The target is a putative pterin-4-alpha-carbinolamine dehydratase from Flavobacteriaceae, or possibly one domain of it. The binding site is a mostly helical surface that mixes hydrophobic, polar and charged side chains, and the binder is a 121-residue nanobody.

Target sequence: MEKLTPSSIQERIQKLPGWTYNGNAIETQLKFKDFKEAFSVMTRIAFECEALNHHPDWKNVYNQLHIALNTHDVQGITDKDFALAHKIQDILSD

Starting nanobody: QWQLVESGGGLVQAGGSLRLSCTASGFPSRPYVYAWYRQTAGNEREWVAFIYDSGSTYYAKSVKGRFTISRDNAKNTVYLQMNSLKPEDTAVYYCATLTFYGGGFDFEVYWGQGTPVTVSS

Predicted structure:
């Protein structure tokens, strides 16, 4: 599993509306109708995390969910981070 | 050691009904979330339904109105009542649980072995 270059990250992040690269992680801030909707989405994300063997750094406050993805083993961003971000977008469009 | 054991699968005619069961045992605490997923050959597992410890339920669009998830905490069992079955509901149905730990910041997912359901036209 290989650490992505900053230029590769910038190119790939263009395909993820609402996601930004902050130099350490790719991240997004999500807002839902209520806490129940936020938590149901978090539950679906958790099952995808297990399937990919990759876990976010996330924070839920009420109806808001902040998600940050990086790969600690390589201290950078990898294909797993983008794979999970795309799964999250699939869940959100459902 | 923990176990998730599904039962109730089988062959049923389109328009018919089946009730699936999944019994959890050997977990250190009652699972917070029970889930049903299903899988057809060559495809990824597809989410069907969740039920939380609170009793709140959520369904995939494809099954909403036809399937009902429920739980009996005294028996550590979750159920999936499947009505108005269609051939596209044919799949292996998996029971799963989600457990939070580490103060709620970490989670683990556990899967059963699955129970096959075939809906004939």
């Amino acid at each position: 599993m290989e650490k992505l270059t900053p230029s590769s990250i910038q190119e790939r992040i263009q395909k993820l509306p609402g996601w930004t690269y902050n130099g350490n992680a790719i991240e997004t801030q999500l807002k839902f109708k209520d806490f129940k909707e936020a938590f149901s989405v978090m539950t679906r994300i958790a099952f995808e995390c297990e399937a990919l063997n990759h876990h976010p750094d996330w924070k839920n406050v009420y109806n808001q969910l902040h998600i940050a993805l990086n790969t600690h083993d390589v201290q950078g961003i990898t294909d797993k981070d983008f794979a999970l971000a795309h799964k999250i977008q699939d869940i959100l469009s459902d | 050691q923990w176990q998730l054991v599904e039962s109730g699968g089988g062959l049923v005619q389109a328009g018919g009904s089946l009730r699936l069961s999944c019994t959890a045992s050997g977990f250190p605490s009652r699972p917070y979330v029970y889930a049903w997923y299903r899988q057809t050959a060559g495809n990824e597992r597809e989410w069907v339904a969740f039920i939380y410890d609170s009793g709140s339920t959520y369904y995939a669009k494809s099954v909403k109105g036809r399937f009902t998830i429920s739980r009996d905490n005294a028996k550590n069992t979750v159920y999936l009542q499947m009505n108005s079955l269609k051939p596209e509901d044919t799949a292996v149905y998996y029971c799963a649980t989600l457990t939070f730990y580490g103060g709620g910041f970490d989670f683990e997912v556990y899967w059963g072995q699955g129970t096959p359901v075939t809906v004939s036209s």

Residues are numbered sequentially along each chain, not by an antibody scheme. At the start, all three CDR loops and part of the nanobody's framework meet the target, mainly along its helical stretch from F39 to E50. Each mutant is built on the best design so far, called the template, and compared with it. All structures and binding effects here are computed, and would need experiments to confirm them.

## Mutant 1: F50->W/Y52->F/F107->Y

In CDR2, F50 rests on target T43, R44 and F47, while Y52 touches target F39 and hydrogen bonds to T43. In CDR3, F107 meets target A46, C49, H55 and W58. With all three mutations, predicted affinity increases, and this becomes the template.

The nanobody shifts its pose. W50 reaches target E48 and I91 as well as R44 and F47, F52 lies against target S40, T43 and R44, and Y107 hydrogen bonds to target H55. CDR1 gains contacts, while some others go, including a salt bridge from binder E44 to target K87. The broader tryptophan ring may help, but these mutations cannot be credited separately here.

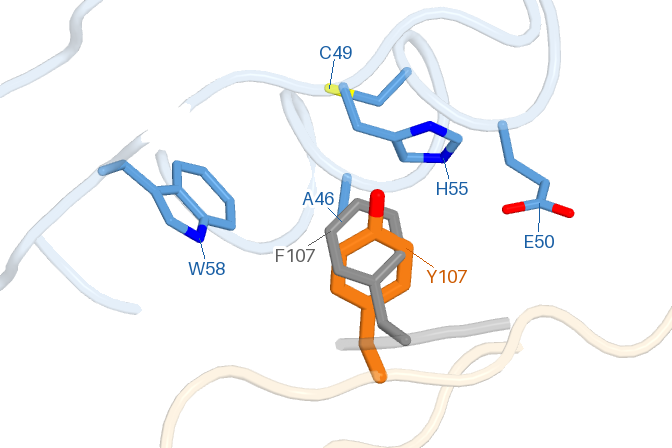
F107->Y, with the old side chain in gray, the new one in orange, and target A46, C49, E50, H55 and W58 in blue. In every panel, a dashed line is a polar contact in that particular model; some don't hold up in repeat predictions, and the text doesn't count them.

## Mutant 2: W50->F/F100->W/F105->G

Binder W50 covers target R44, F47, E48 and I91. In CDR3, F100 touches target F39, M42 and T43, and F105 touches target N60. Computed binding goes down sharply.

F50 no longer reaches target E48 or I91, W100 sits against target F39 and W58, and G105 only grazes that same W58. Framework Y37 also loses its hydrogen bond to target E48. Shrinking two aromatic side chains could explain the drop, though the combination hides each mutation's share.

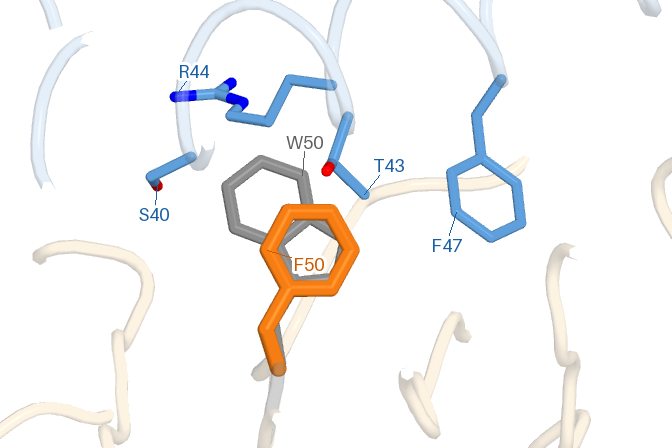
W50->F beside target S40, T43, R44 and F47, with the old binder laid onto the new pose.

## Mutant 3: W50->S

This time the CDR2 tryptophan lying across target R44, F47, E48 and I91 changes alone. Serine is predicted to be very harmful. The nanobody has no reliable placement on the target, probably because so small a side chain cannot replace the ring's broad packing surface.

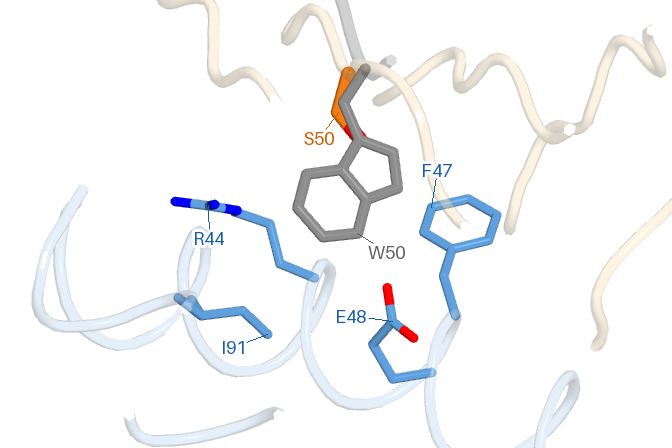
W50->S with target R44, F47, E48 and I91.

## Mutant 4: A96->T

A96, at the base of CDR3, touches target F47. The mutation is predicted to weaken binding. Threonine keeps that contact and binder F105 gains target F35 and F39, but W50 loses target E48 and Y107 loses target W58. The branched side chain may need more room than alanine, nudging the interface out of its fit.

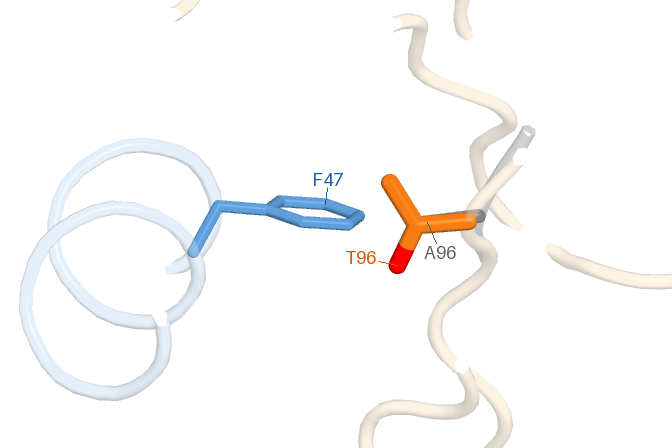
A96->T next to target F47.

## Mutant 5: S56->K

S56 sits in CDR2 and makes no consistent contact with the target. Lysine is computed to be favorable, and it joins the template. It makes no consistent contact either, so the contacts do not explain the gain.

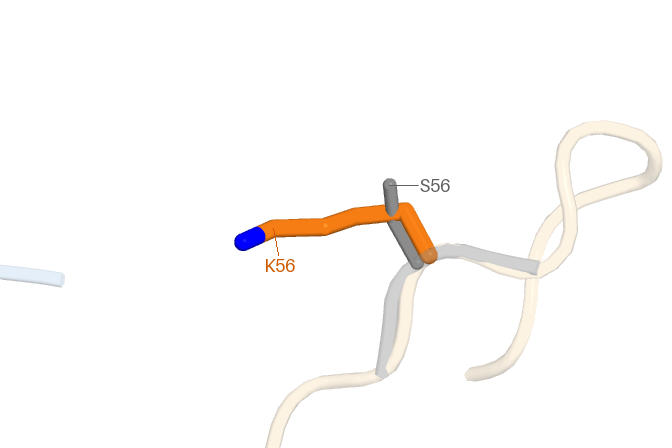
S56->K, with no target residue close enough to be drawn.

## Mutant 6: F105->L

In the current template, F105 of CDR3 leans on target M42 and N60. Predicted affinity is about the same with leucine, and the template keeps phenylalanine. L105 only brushes target M42, W58 and N60, which suggests that close packing at this position adds little.

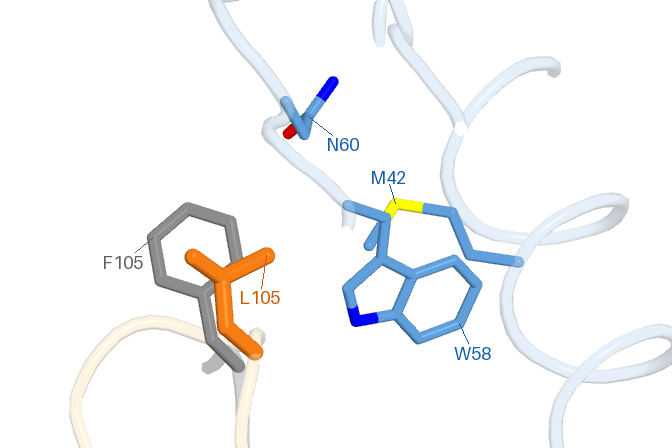
F105->L near target M42, W58 and N60.

## Mutant 7: Y58->D/T97->L/V109->L

Y58 of CDR2 lies against target R44 and D94. In CDR3, T97 has only glancing contact with target F47, while V109 rests on target F47 and E50. Together, the mutations are predicted to weaken binding greatly.

No dependable pose emerges. Aspartate might be repelled by target D94, or the larger leucines might disturb the fit around target F47, but the loss cannot be assigned to any one of them.

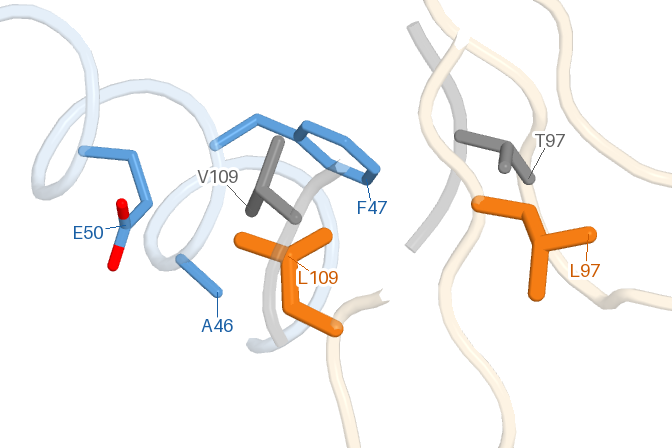
T97->L/V109->L with target A46, F47 and E50.

## Mutant 8: L98->Y

L98 in CDR3 nestles against target A46 and F47. Predicted affinity decreases steeply with tyrosine, and the binding pose becomes uncertain. A long, rigid ring with a polar tip probably does not fit the space that leucine fills.

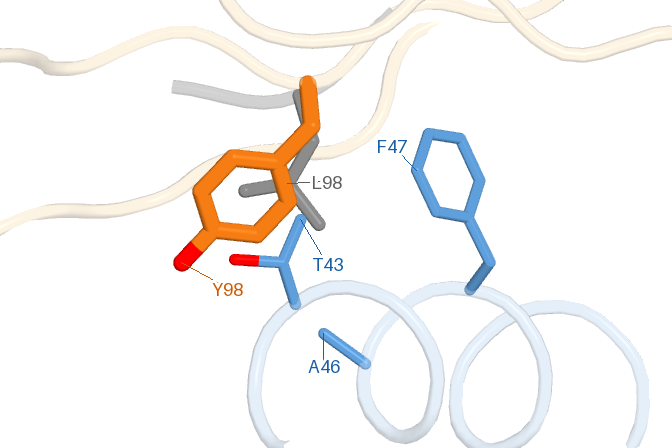
L98->Y beside target T43, A46 and F47.

## Mutant 9: Y32->N

The CDR1 residue Y32 contacts target F39 and T43. Asparagine here is computed to be unfavorable. N32 has no lasting contact with the target, and binder Y107 loses its hydrogen bond to target H55. The short, polar side chain seems unable to reach the surface that the ring covers.

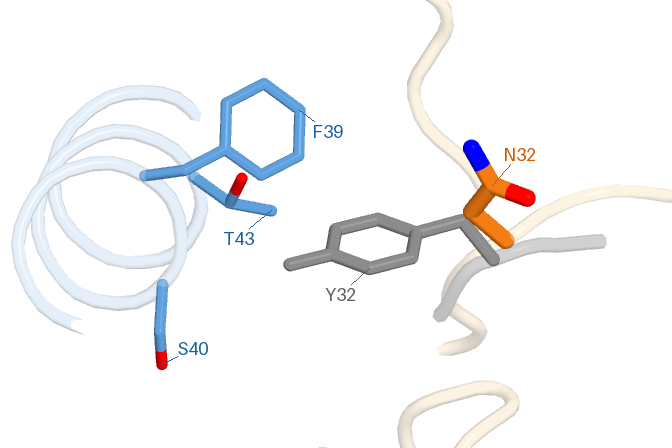
Y32->N with target F39, S40 and T43.

## Mutant 10: W50->E

Glutamate replaces binder W50, which in this template touches target R44, F47 and I91. Computed binding goes down by a wide margin, and the complex cannot be modelled with confidence. Glutamate could in principle pair with target R44, but any such attraction apparently fails to make up for the lost hydrophobic packing.

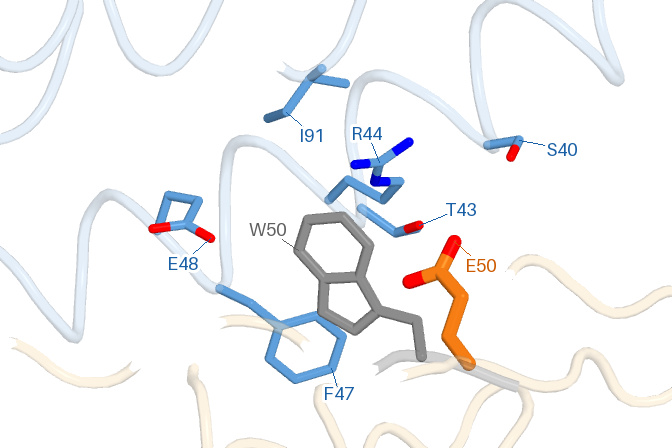
W50->E among target S40, T43, R44, F47, E48 and I91.

## Mutant 11: W50->F

The same tryptophan, over target R44, F47 and I91, now becomes phenylalanine with no accompanying mutation. This is predicted to be highly harmful, and no trustworthy pose results.

Phenylalanine does allow a pose in the starting design and mutant 2, but in neither does it reach target I91. Taken with serine and glutamate, this suggests that the position needs the size of tryptophan as well as an aromatic surface.

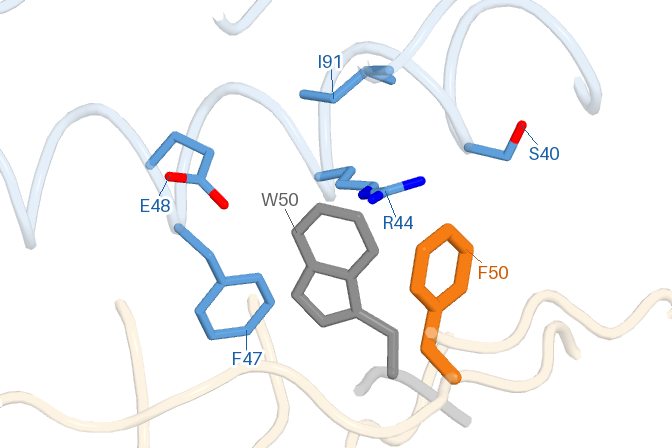
W50->F with target S40, R44, F47, E48 and I91.

## Mutant 12: F100->W

F100 in CDR3 currently sits on target F39 and T43. Tryptophan is predicted to strengthen binding and is carried into the template.

W100 keeps both contacts, adds target M42 and W58, and hydrogen bonds to target T43. Binder L98 also gains target T43, while Y107 gives up its hydrogen bond to target H55. The indole likely suits this patch because it offers both a wide hydrophobic face and an NH donor. The same mutation is part of mutant 2, where its companions probably mask the benefit.

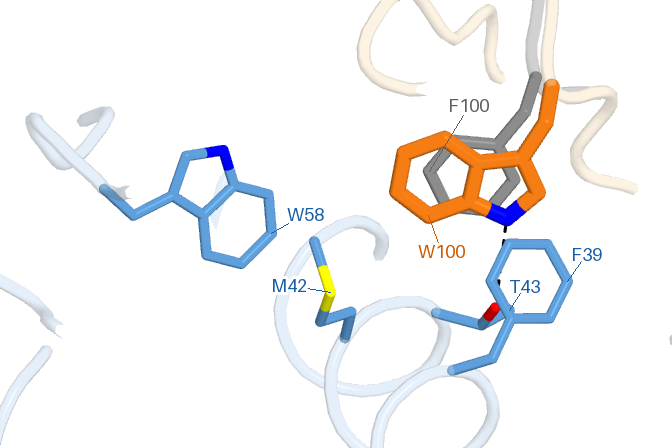
F100->W with target F39, M42, T43 and W58.

## Mutant 13: Y107->S

Y107 of CDR3 now lies against target A46 and E50. With serine, predicted affinity decreases. S107 scarcely reaches target A46, and framework E44 loses its contact with target L52. Serine still carries a hydroxyl, so the missing ring and its reach are the likely cause.

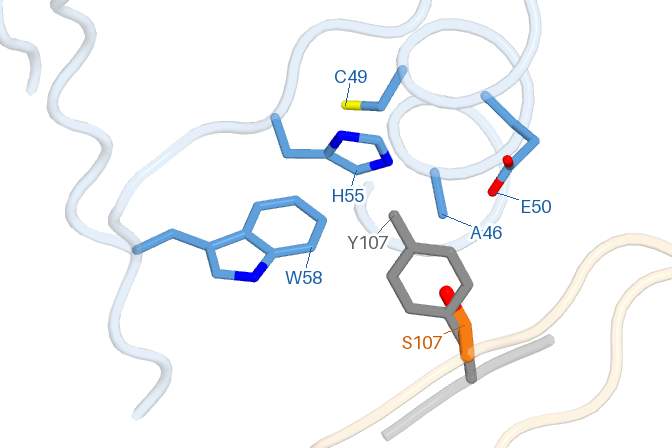
Y107->S near target A46, C49, E50, H55 and W58.

## Mutant 14: Y32->F

This mutation removes the hydroxyl from binder Y32, which rests on target F39 and T43. It is predicted to be harmless but brings no clear gain, so the template keeps tyrosine. F32 makes the same contacts. Set beside the asparagine result, this points to the ring as the useful part.

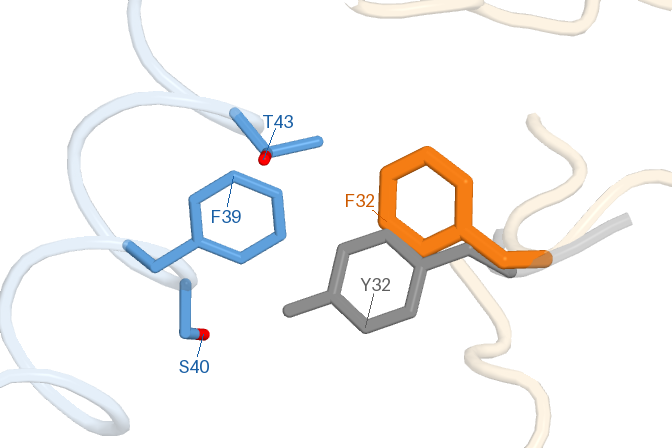
Y32->F beside target F39, S40 and T43.

## Mutant 15: Y107->R

Arginine takes the place of binder Y107, next to target A46 and E50. The swap is computed to be strongly unfavorable. R107 touches target W58 instead and forms no salt bridge with target E50. Binder A96 gains target F47, but other binder residues lose contacts with target T43, E48 and L52. A flexible, charged chain appears to be a poor substitute for a flat ring here.

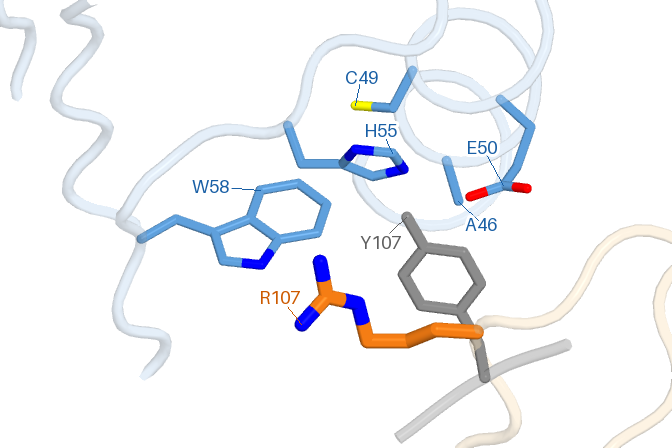
Y107->R with target A46, C49, E50, H55 and W58.

## Mutant 16: L98->R

Binder L98 sits against target T43, A46 and F47. Arginine is predicted to weaken binding severely, leaving no convincing pose. Like tyrosine, it is probably too large for this spot, and it would also bring a charge into largely hydrophobic surroundings.

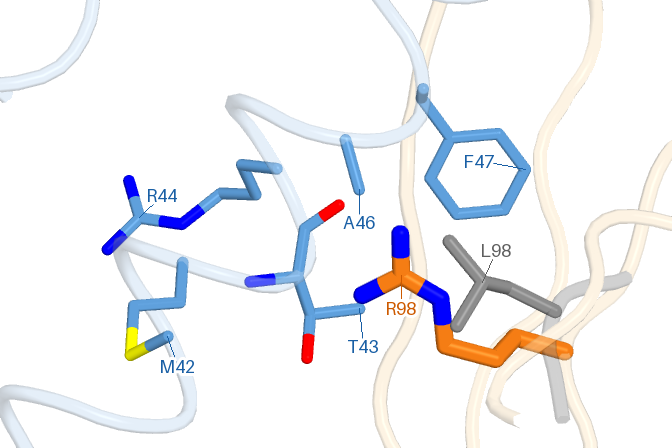
L98->R near target M42, T43, R44, A46 and F47, with the mutant laid onto the template's pose.

## The final design and what the target wants

The best design is mutant 12, which carries F50->W/Y52->F/S56->K/F100->W/F107->Y. Its predicted binding is far better than that of the starting nanobody, and its interface is modelled with confidence.

Final nanobody: QWQLVESGGGLVQAGGSLRLSCTASGFPSRPYVYAWYRQTAGNEREWVAWIFDSGKTYYAKSVKGRFTISRDNAKNTVYLQMNSLKPEDTAVYYCATLTWYGGGFDYEVYWGQGTPVTVSS

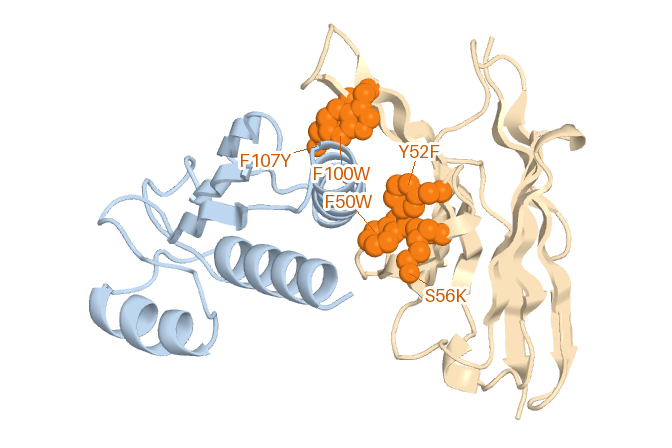
The whole final complex, with the target in pale blue, the binder in pale orange and the side chains that differ from the start as orange spheres.

The predictions favor a binder that surrounds target F47 with closely fitted hydrophobic side chains and covers the neighboring helical surface with rings. Binder V33, A35, Y37, W50, L98 and V109 all meet that phenylalanine, and Y37 adds a hydrogen bond to target E48. Tryptophan is preferred at binder position 50, where it extends to target I91, and at position 100, where it combines packing with a hydrogen bond to target T43.

Elsewhere on the binder, the predictions favor leucine at 98, a small alanine at 96, either tyrosine or phenylalanine at 32, and tyrosine over serine or arginine at 107. Position 105 tolerates leucine, and lysine is favored at 56 for reasons the contacts do not reveal. They argue against shrinking W50, placing bulky or charged side chains at 98, trading the rings at 32 and 107 for small polar groups, and combining Y58->D/T97->L/V109->L. In these models, a nearby opposite charge on the target is not enough reason to give up a well-packed ring.